# Reading a Minibinder Interface Through Its Mutants

The target was the FAD-binding PCMH-type domain of UDP-N-acetylenolpyruvoylglucosamine reductase from Streptomyces coelicolor.

Target sequence: LGGPATRLLTATTDAEVIAAVREADDTGTPLLLIGGGSNLVIGDKGFDGTALHIATRGFRLDGTTLELAAGEIWTDAVARTVEAGLAGVECLAGIPGSAGATPIQNVGAYGQEVSATITEVTAYDRRSGETVALSNADCAFSYRHSRFKAEPERYVVLRVRFELENA

Starting binder sequence: NRLSEDEFRKIFIENYELKIKNDEKSFKKASQKFIDLFKKFVGSDDILVLFFEEGDAKFVYIGDEDGDYIWFSFKDGIFKLEDAFL

A model of the two together, with the target as the first chain:
């Protein structure tokens, strides 16, 4: 099993994600986010807390507007946009991980990066206890960087919205 | 001998999902392969490895102090990459 007192929670809805994060914050329990968040230091001494796997699902495509739940598998989502005849993220196929992780690192490759198409990130703000919508500008994207990375352990990404183009 | 980001990424493409024998020994062996590869990628033995169980599924988290990680599940003989932050 994991280290002492470590447990795994799997969340499949935004409500379950928020509830798990609130419980950890309310009890002072260390939290390891798997998907959707930036973790601070995880050292070689093990981890005594809650691991939260963000396994939410949601793929919504309306014309050129794409919205993904944080737990969506990125490579699958990209493949679906390519099959729909859309451009903007096709060069990012094959990058492993979840949709919710992409804004944190401003995922990019081969002349594309998600900051070029992201219009909004919905996140739970652990500091205020509120769900917030951050515009592209609010995310403060730069090369392999974002507000989410600059303020670790503050935001838990719930949903990412993209504006794509017809190919 | 560290692995480049491109070399490491290619390994995931080839090993995104593996069918292996459905037992604990096989899960640990597959996990150890990626533990070793992750150490080569980050250039350090100072990594965090956590094993979890949920129902009949098993999981392994492999991460470093910079917050990079890979996350695999194992159920019904299928060893599968579920998430990564690299």
């Amino acid at each position: 099993l994991g280290g002492p007192a470590t447990r795994l929670l799997t969340a499949t809805t935004d409500a379950e994600v928020i509830a798990a994060v609130r419980e950890a914050d309310d009890t002072g329990t260390p939290l390891l986010l798997i998907g959707g968040g930036s973790n601070l230091v995880i050292g070689d001494k093990g981890f005594d807390g809650t691991a939260l796997h963000i396994a939410t699902r949601g793929f919504r495509l309306d014309g050129t507007t794409l919205e993904l739940a944080a737990g969506e598998i990125w490579t699958d989502a990209v493949a679906r946009t390519v099959e729909a005849g859309l451009a903007g993220v096709e060069c990012l196929a094959g990058i492993p991980g979840s949709a919710g992780a992409t804004p944190i690192q401003n995922v990019g490759a081969y002349g594309q990066e998600v900051s070029a198409t992201i219009t909004e990130v919905t996140a739970y703000d652990r500091r205020s206890g509120e769900t917030v919508a951050l515009s592209n500008a609010d995310c403060a994207f730069s090369y392999r960087h974002s507000r989410f990375k600059a303020e670790p352990e503050r935001y838990v990404v719930l949903r990412v919205r993209f504006e794509l183009e017809n190919a | 001998n560290r692995l480049s980001e491109d070399e490491f990424r290619k390994i995931f493409i080839e090993n995104y999902e593996l069918k292996i024998k459905n037992d604990e020994k096989s899960f640990k062996k597959a996990s150890q392969k990626f533990i070793d590869l992750f150490k080569k990628f980050v250039g350090s033995d100072d990594i965090l490895v956590l094993f979890f169980e949920e129902g009949d599924a098993k999981f392994v988290y492999i991460g470093d102090e910079d917050g990079d990680y890979i996350w695999f599940s194992f159920k019904d003989g299928i060893f599968k990459l579920e998430d990564a932050f690299l």

All structures were predicted, and the binding outcomes were computed from them rather than measured.

## 1. Y16R

The predicted outcome of Y16R was no real change in binding. In a binder loop, Y16 had only grazed target I73 and T75, and arginine found no lasting partner. The ring probably contributed little, and the starting design remained the baseline.

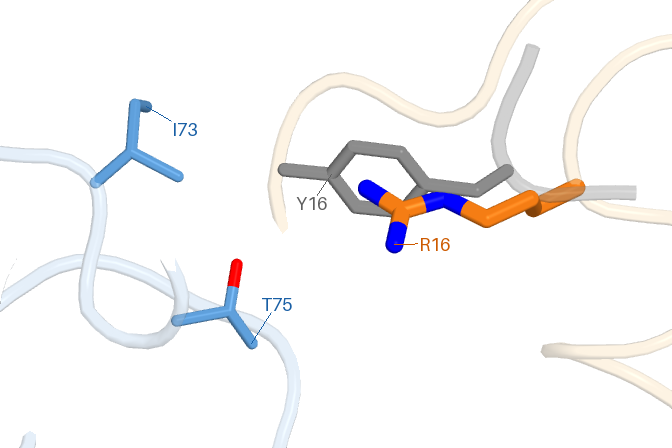
Y16R near target I73 and T75, with the old side chain gray, the new one orange and target residues blue. The close-ups each come from a single predicted structure, whose polar contacts are dashed; the text goes by what most predictions agree on, which may be fewer bonds.

## 2. W71F

Where W71F was made, modelled affinity climbed steeply. On binder strand 4, tryptophan had rested against target L8 and I34. Phenylalanine kept both and added target H53, while binder F12 gained contact with target P96. The smaller ring may have fitted these target strands better, letting the binder settle against them. This mutant became the baseline.

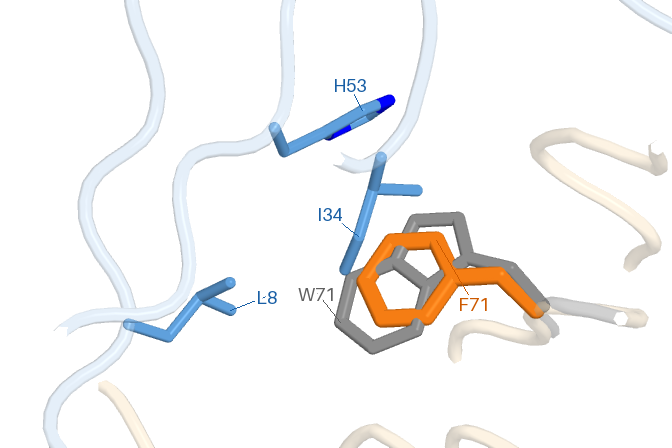
W71F with target L8, I34 and H53.

## 3. L81Q and E82L

Modelling suggested that, with L81Q and E82L, the binder retained its affinity. On binder strand 5, position 81 only brushed target P96 with either side chain. Leucine at 82 turned a marginal contact with target H53 into packing, and binder D83 came against target I34. The added contacts brought no clear benefit, so neither edit was kept.

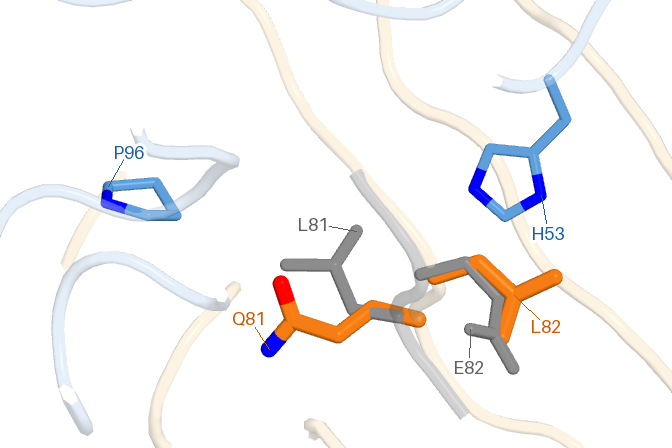
L81Q and E82L with target H53 and P96.

## 4. Y61V and F85Y

Predicted affinity for the mutant carrying Y61V and F85Y went down sharply. On binder strand 3, Y61 had covered target L32 and I34, but the shorter valine reached only I34. Either ring at binder position 85 lay against target I104 and Q105. Lost hydrophobic coverage at 61 was a plausible cause, although the paired edits could not be separated. The baseline stood.

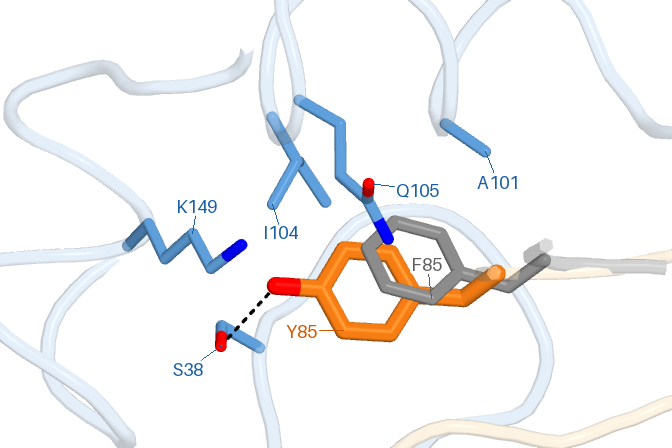
F85Y with target A101, I104, Q105 and K149.

## 5. F71I

F71I came out far behind the baseline in predicted binding and was dropped. Phenylalanine had contacted target L8, I34 and H53, whereas the mutant could not be placed reliably on the target, leaving its contacts unknown. Isoleucine, which branches close to the backbone, may have been a poor substitute for a flat ring.

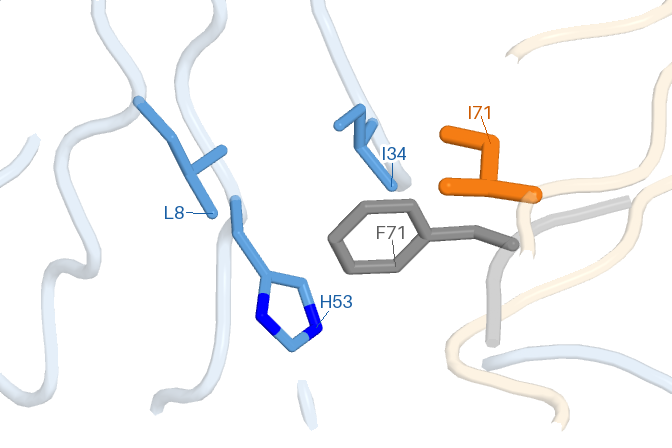
F71I with target L8, I34 and H53.

## 6. E65A and F71Y

When the binder took on E65A and F71Y, its predicted engagement with the target was preserved. Tyrosine kept target I34 and H53 but lost L8, and binder L48 gained target F47. In a binder loop, E65 had skimmed target V41, I42 and G43, while alanine skimmed only V41. Position 71 seemed to tolerate a hydroxyl on its ring, at least in this pairing. Neither edit was retained.

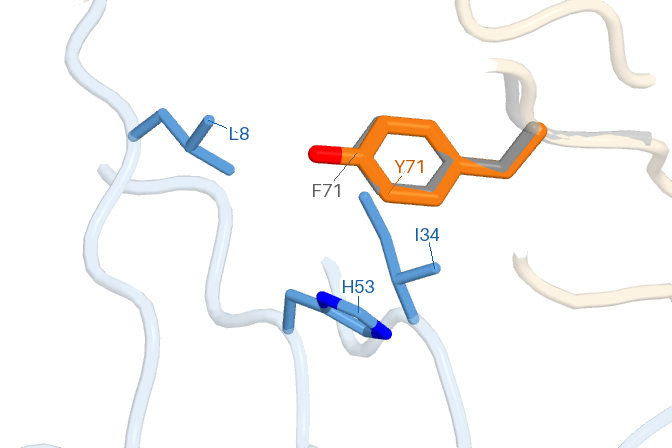
F71Y with target L8, I34 and H53.

## 7. F71L

The computed outcome of F71L was a large loss of binding. Leucine met target I34 and H53 but not L8. Tyrosine had also lost L8 without an evident penalty, so that contact alone did not explain the result. Taken together, the substitutions at 71 suggested a preference for a single aromatic ring, beyond simple hydrophobicity. The baseline kept F71.

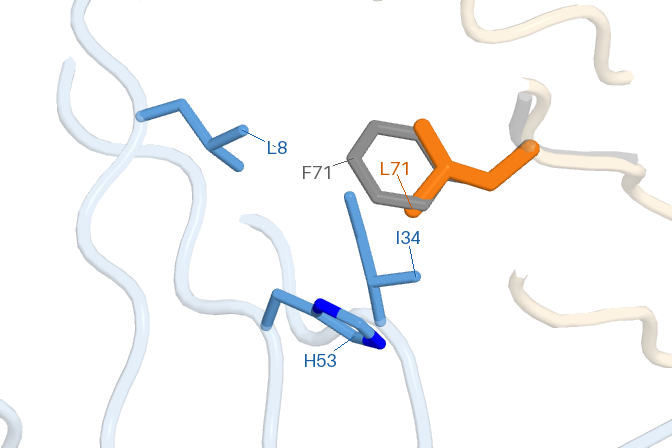
F71L with target L8, I34 and H53.

## 8. N15H and D83F

Where N15H and D83F were made, predicted affinity fell a long way. On binder strand 5, D83 had hydrogen-bonded to the backbone of target loop residues G35 and S98. Phenylalanine traded those bonds for packing against target I34, H53 and S98. Binder position 15 had no consistent contact before or after.

Elsewhere, binder E54 gained a hydrogen bond to target T10, and binder L81 replaced F12 against target P96. The new contacts apparently could not offset the lost ones, and the pair was discarded.

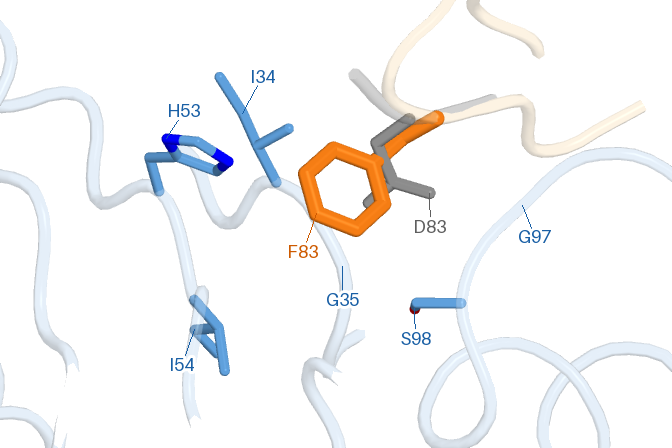
D83F with target I34, G35, H53 and S98.

## 9. N15H

Modelling suggested that, upon N15H alone, the binder retained its affinity. This time the histidine, on binder helix 1, lay against target I73 and D76 and hydrogen-bonded to D76, where asparagine had lacked a stable partner. The edit was not kept, but its neutrality pointed to D83F as the source of the previous loss. A phenyl ring cannot supply the hydrogen bonds that aspartate offers to backbone.

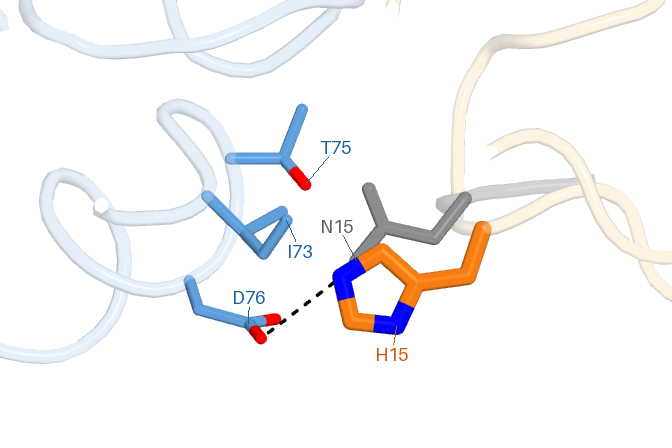
N15H with target I73, T75 and D76.

## 10. S26N and E82V

Predicted affinity for the mutant with S26N and E82V stayed about the same. Position 26, on binder helix 2, made no persistent target contact in either form. Valine at 82 sat against target H53, which glutamate had hardly reached. As with leucine, hydrophobic contact there seemed to add little, and the baseline was unchanged.

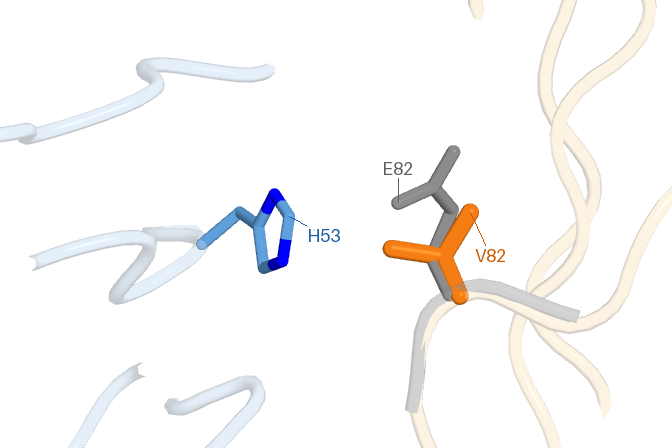
E82V with target H53.

## 11. F59L and F85Y

F59L with F85Y came out level with the baseline in predicted binding. On binder strand 3, leucine preserved the contact of F59 with target L8. Binder Y85 kept target I104 and Q105 and added a hydrogen bond to Q105, while binder E54 gained one to target T10. Neither edit was carried forward, but tolerance of F85Y here strengthened the suspicion that Y61V had harmed mutant 4.

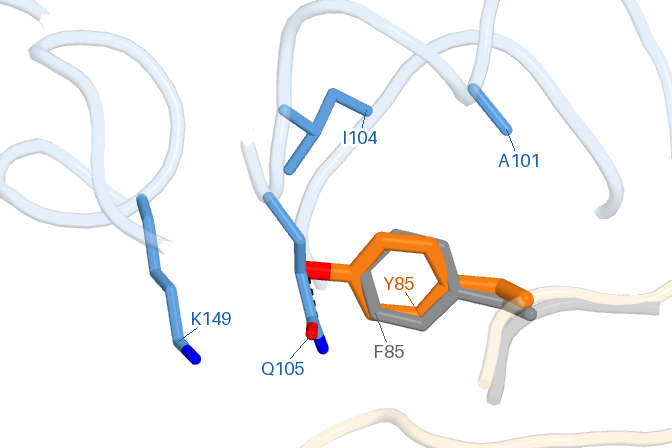
F85Y with target A101, I104, Q105 and K149.

## 12. R9Q and F52K

When the binder took on R9Q and F52K, its modelled engagement was severely impaired. On binder strand 2, F52 had spread across target T6, R7, L8 and A51. Lysine packed only against L8 and hydrogen-bonded to the T6 backbone. On binder helix 1, glutamine removed the positive charge of R9 near target R144, but gave up packing with target I95 and P96 for faint contact with G94 and I95.

Binder L48 and L50 gained target F47 and G2, respectively. Lost packing at either edited position could have outweighed these additions, and both edits were dropped.

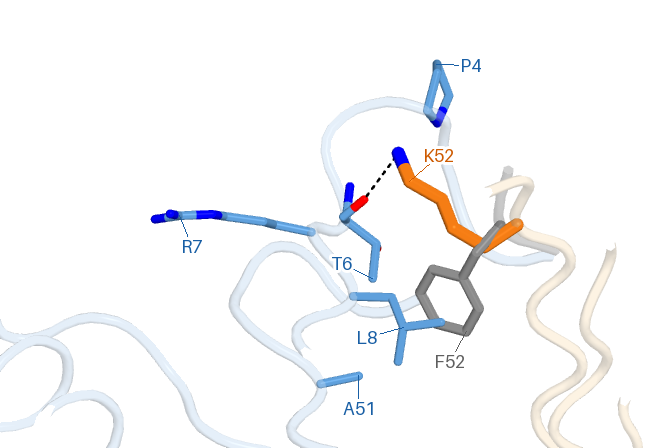
F52K with target T6, R7, L8 and A51.

## 13. D46E and Y61F

The predicted outcome of D46E with Y61F was essentially unchanged binding. Binder F61 still covered target L32 and I34, suggesting that the ring mattered more than the hydroxyl. In a binder loop, D46 had hydrogen-bonded to the backbone of target D44 while sitting near its negative charge. Glutamate made only glancing contact, perhaps shedding an attraction and a repulsion together. Binder L48 gained target F47, but the baseline stood.

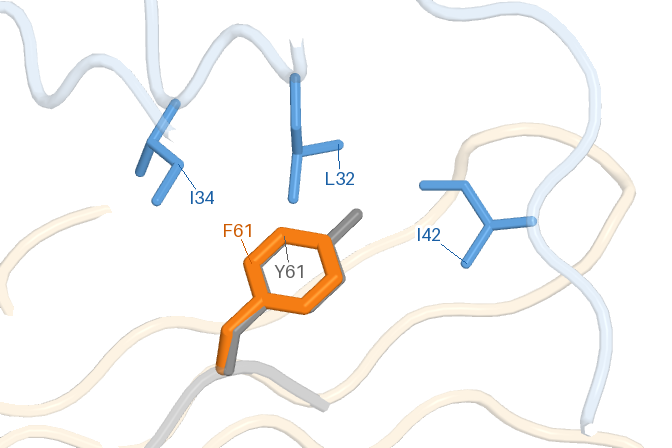
Y61F with target L32, I34 and I42.

## 14. F52L and F85M

Where F52L and F85M were made, predicted affinity climbed. Binder L52 kept only target L8 from the broad patch that phenylalanine had covered. On binder strand 5, M85 added target A101 to I104 and Q105, perhaps because its flexible chain followed the helical surface. Binder L48 also gained target F47, and binder E54 hydrogen-bonded to the backbone and side chain of target T10. Neither edit could be credited alone, and both joined W71F in the baseline.

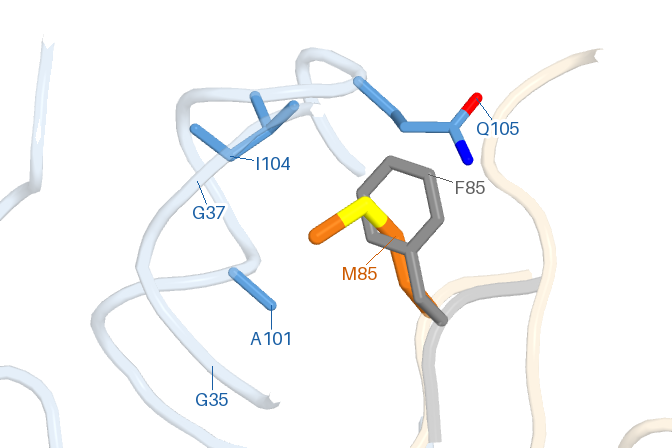
F85M with target A101, I104 and Q105.

## 15. E5L and F12L

Modelling suggested that, upon E5L and F12L, the binder gained affinity. On binder helix 1, L5 gave up the salt bridge from E5 to target R144 and scarcely reached that residue, while L12 kept the contact of F12 with target P96. Binder I13 gained target G94 and P96, binder E82 gained target H53, and binder N15 lost hydrogen bonds to target T75 and D76.

The helix may have shifted toward nonpolar packing on the target loop, though the responsible edit was unresolved. Both entered the baseline.

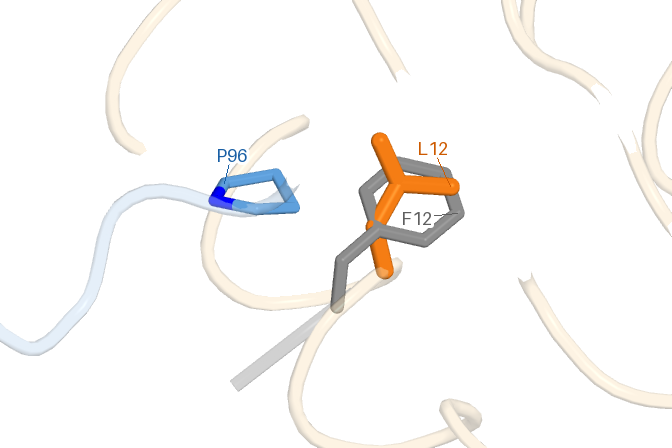
F12L with target P96.

## 16. L50W and L52S

Predicted affinity for the mutant with L50W and L52S went down markedly. On binder strand 2, L50 had contacted target F47, but tryptophan lay against target T6, L8 and A51 instead. Binder L52, which met target T6 and L8 in this baseline, became a serine that only grazed L8. Binder E54 lost its packing with target T10 and its bond to that backbone, while binder D46 no longer sat near the like charge of target D44.

The bulky ring, the small polar serine or both may have unsettled the strand. Neither edit was kept.

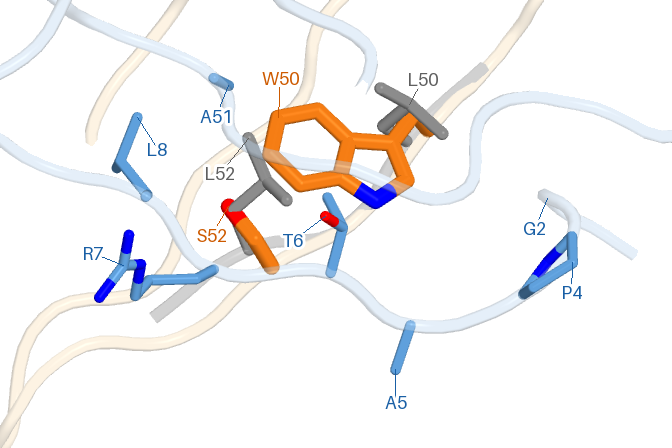
L50W and L52S with target T6, R7, L8 and A51.

## The final design and what the target favored

The best design was mutant 15, carrying E5L, F12L, F52L, W71F and F85M. It ranked far above the start in predicted binding, and its interface was modelled with confidence.

Final sequence: NRLSLDEFRKILIENYELKIKNDEKSFKKASQKFIDLFKKFVGSDDILVLFLEEGDAKFVYIGDEDGDYIFFSFKDGIFKLEDAML

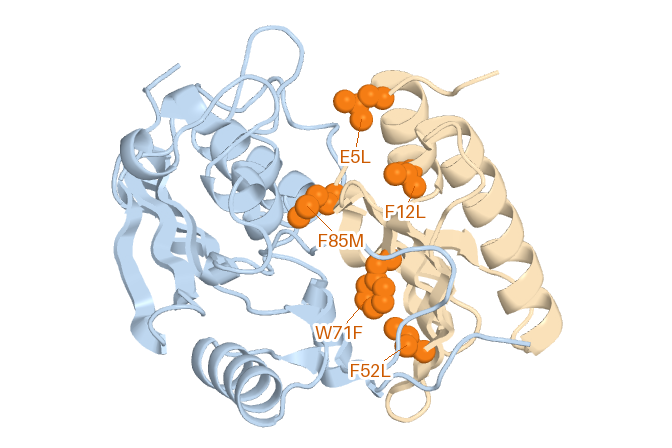
The final complex, with the target pale blue, the binder pale orange and side chains that differ from the start as orange spheres.

Against target L8, L32, I34 and H53, the predictions favored aromatic binder residues: phenylalanine at 71, with tyrosine apparently tolerated, and either ring at 61. Beside them, they favored aspartate at binder position 83, bonded to the backbone of target G35 and S98.

Paired edits supported leucine at binder position 52 against target L8, methionine at 85 against target A101, I104 and Q105, and leucines at 5 and 12 on the binder helix facing target P96. Extra contacts at binder positions 15 and 82 offered no clear advantage.

The predictions argued against tryptophan, isoleucine or leucine at binder position 71, and against phenylalanine at 83. Less certainly, because the edits came in pairs, they also favored avoiding valine at 61, polar residues at 52, glutamine at 9 and tryptophan at 50.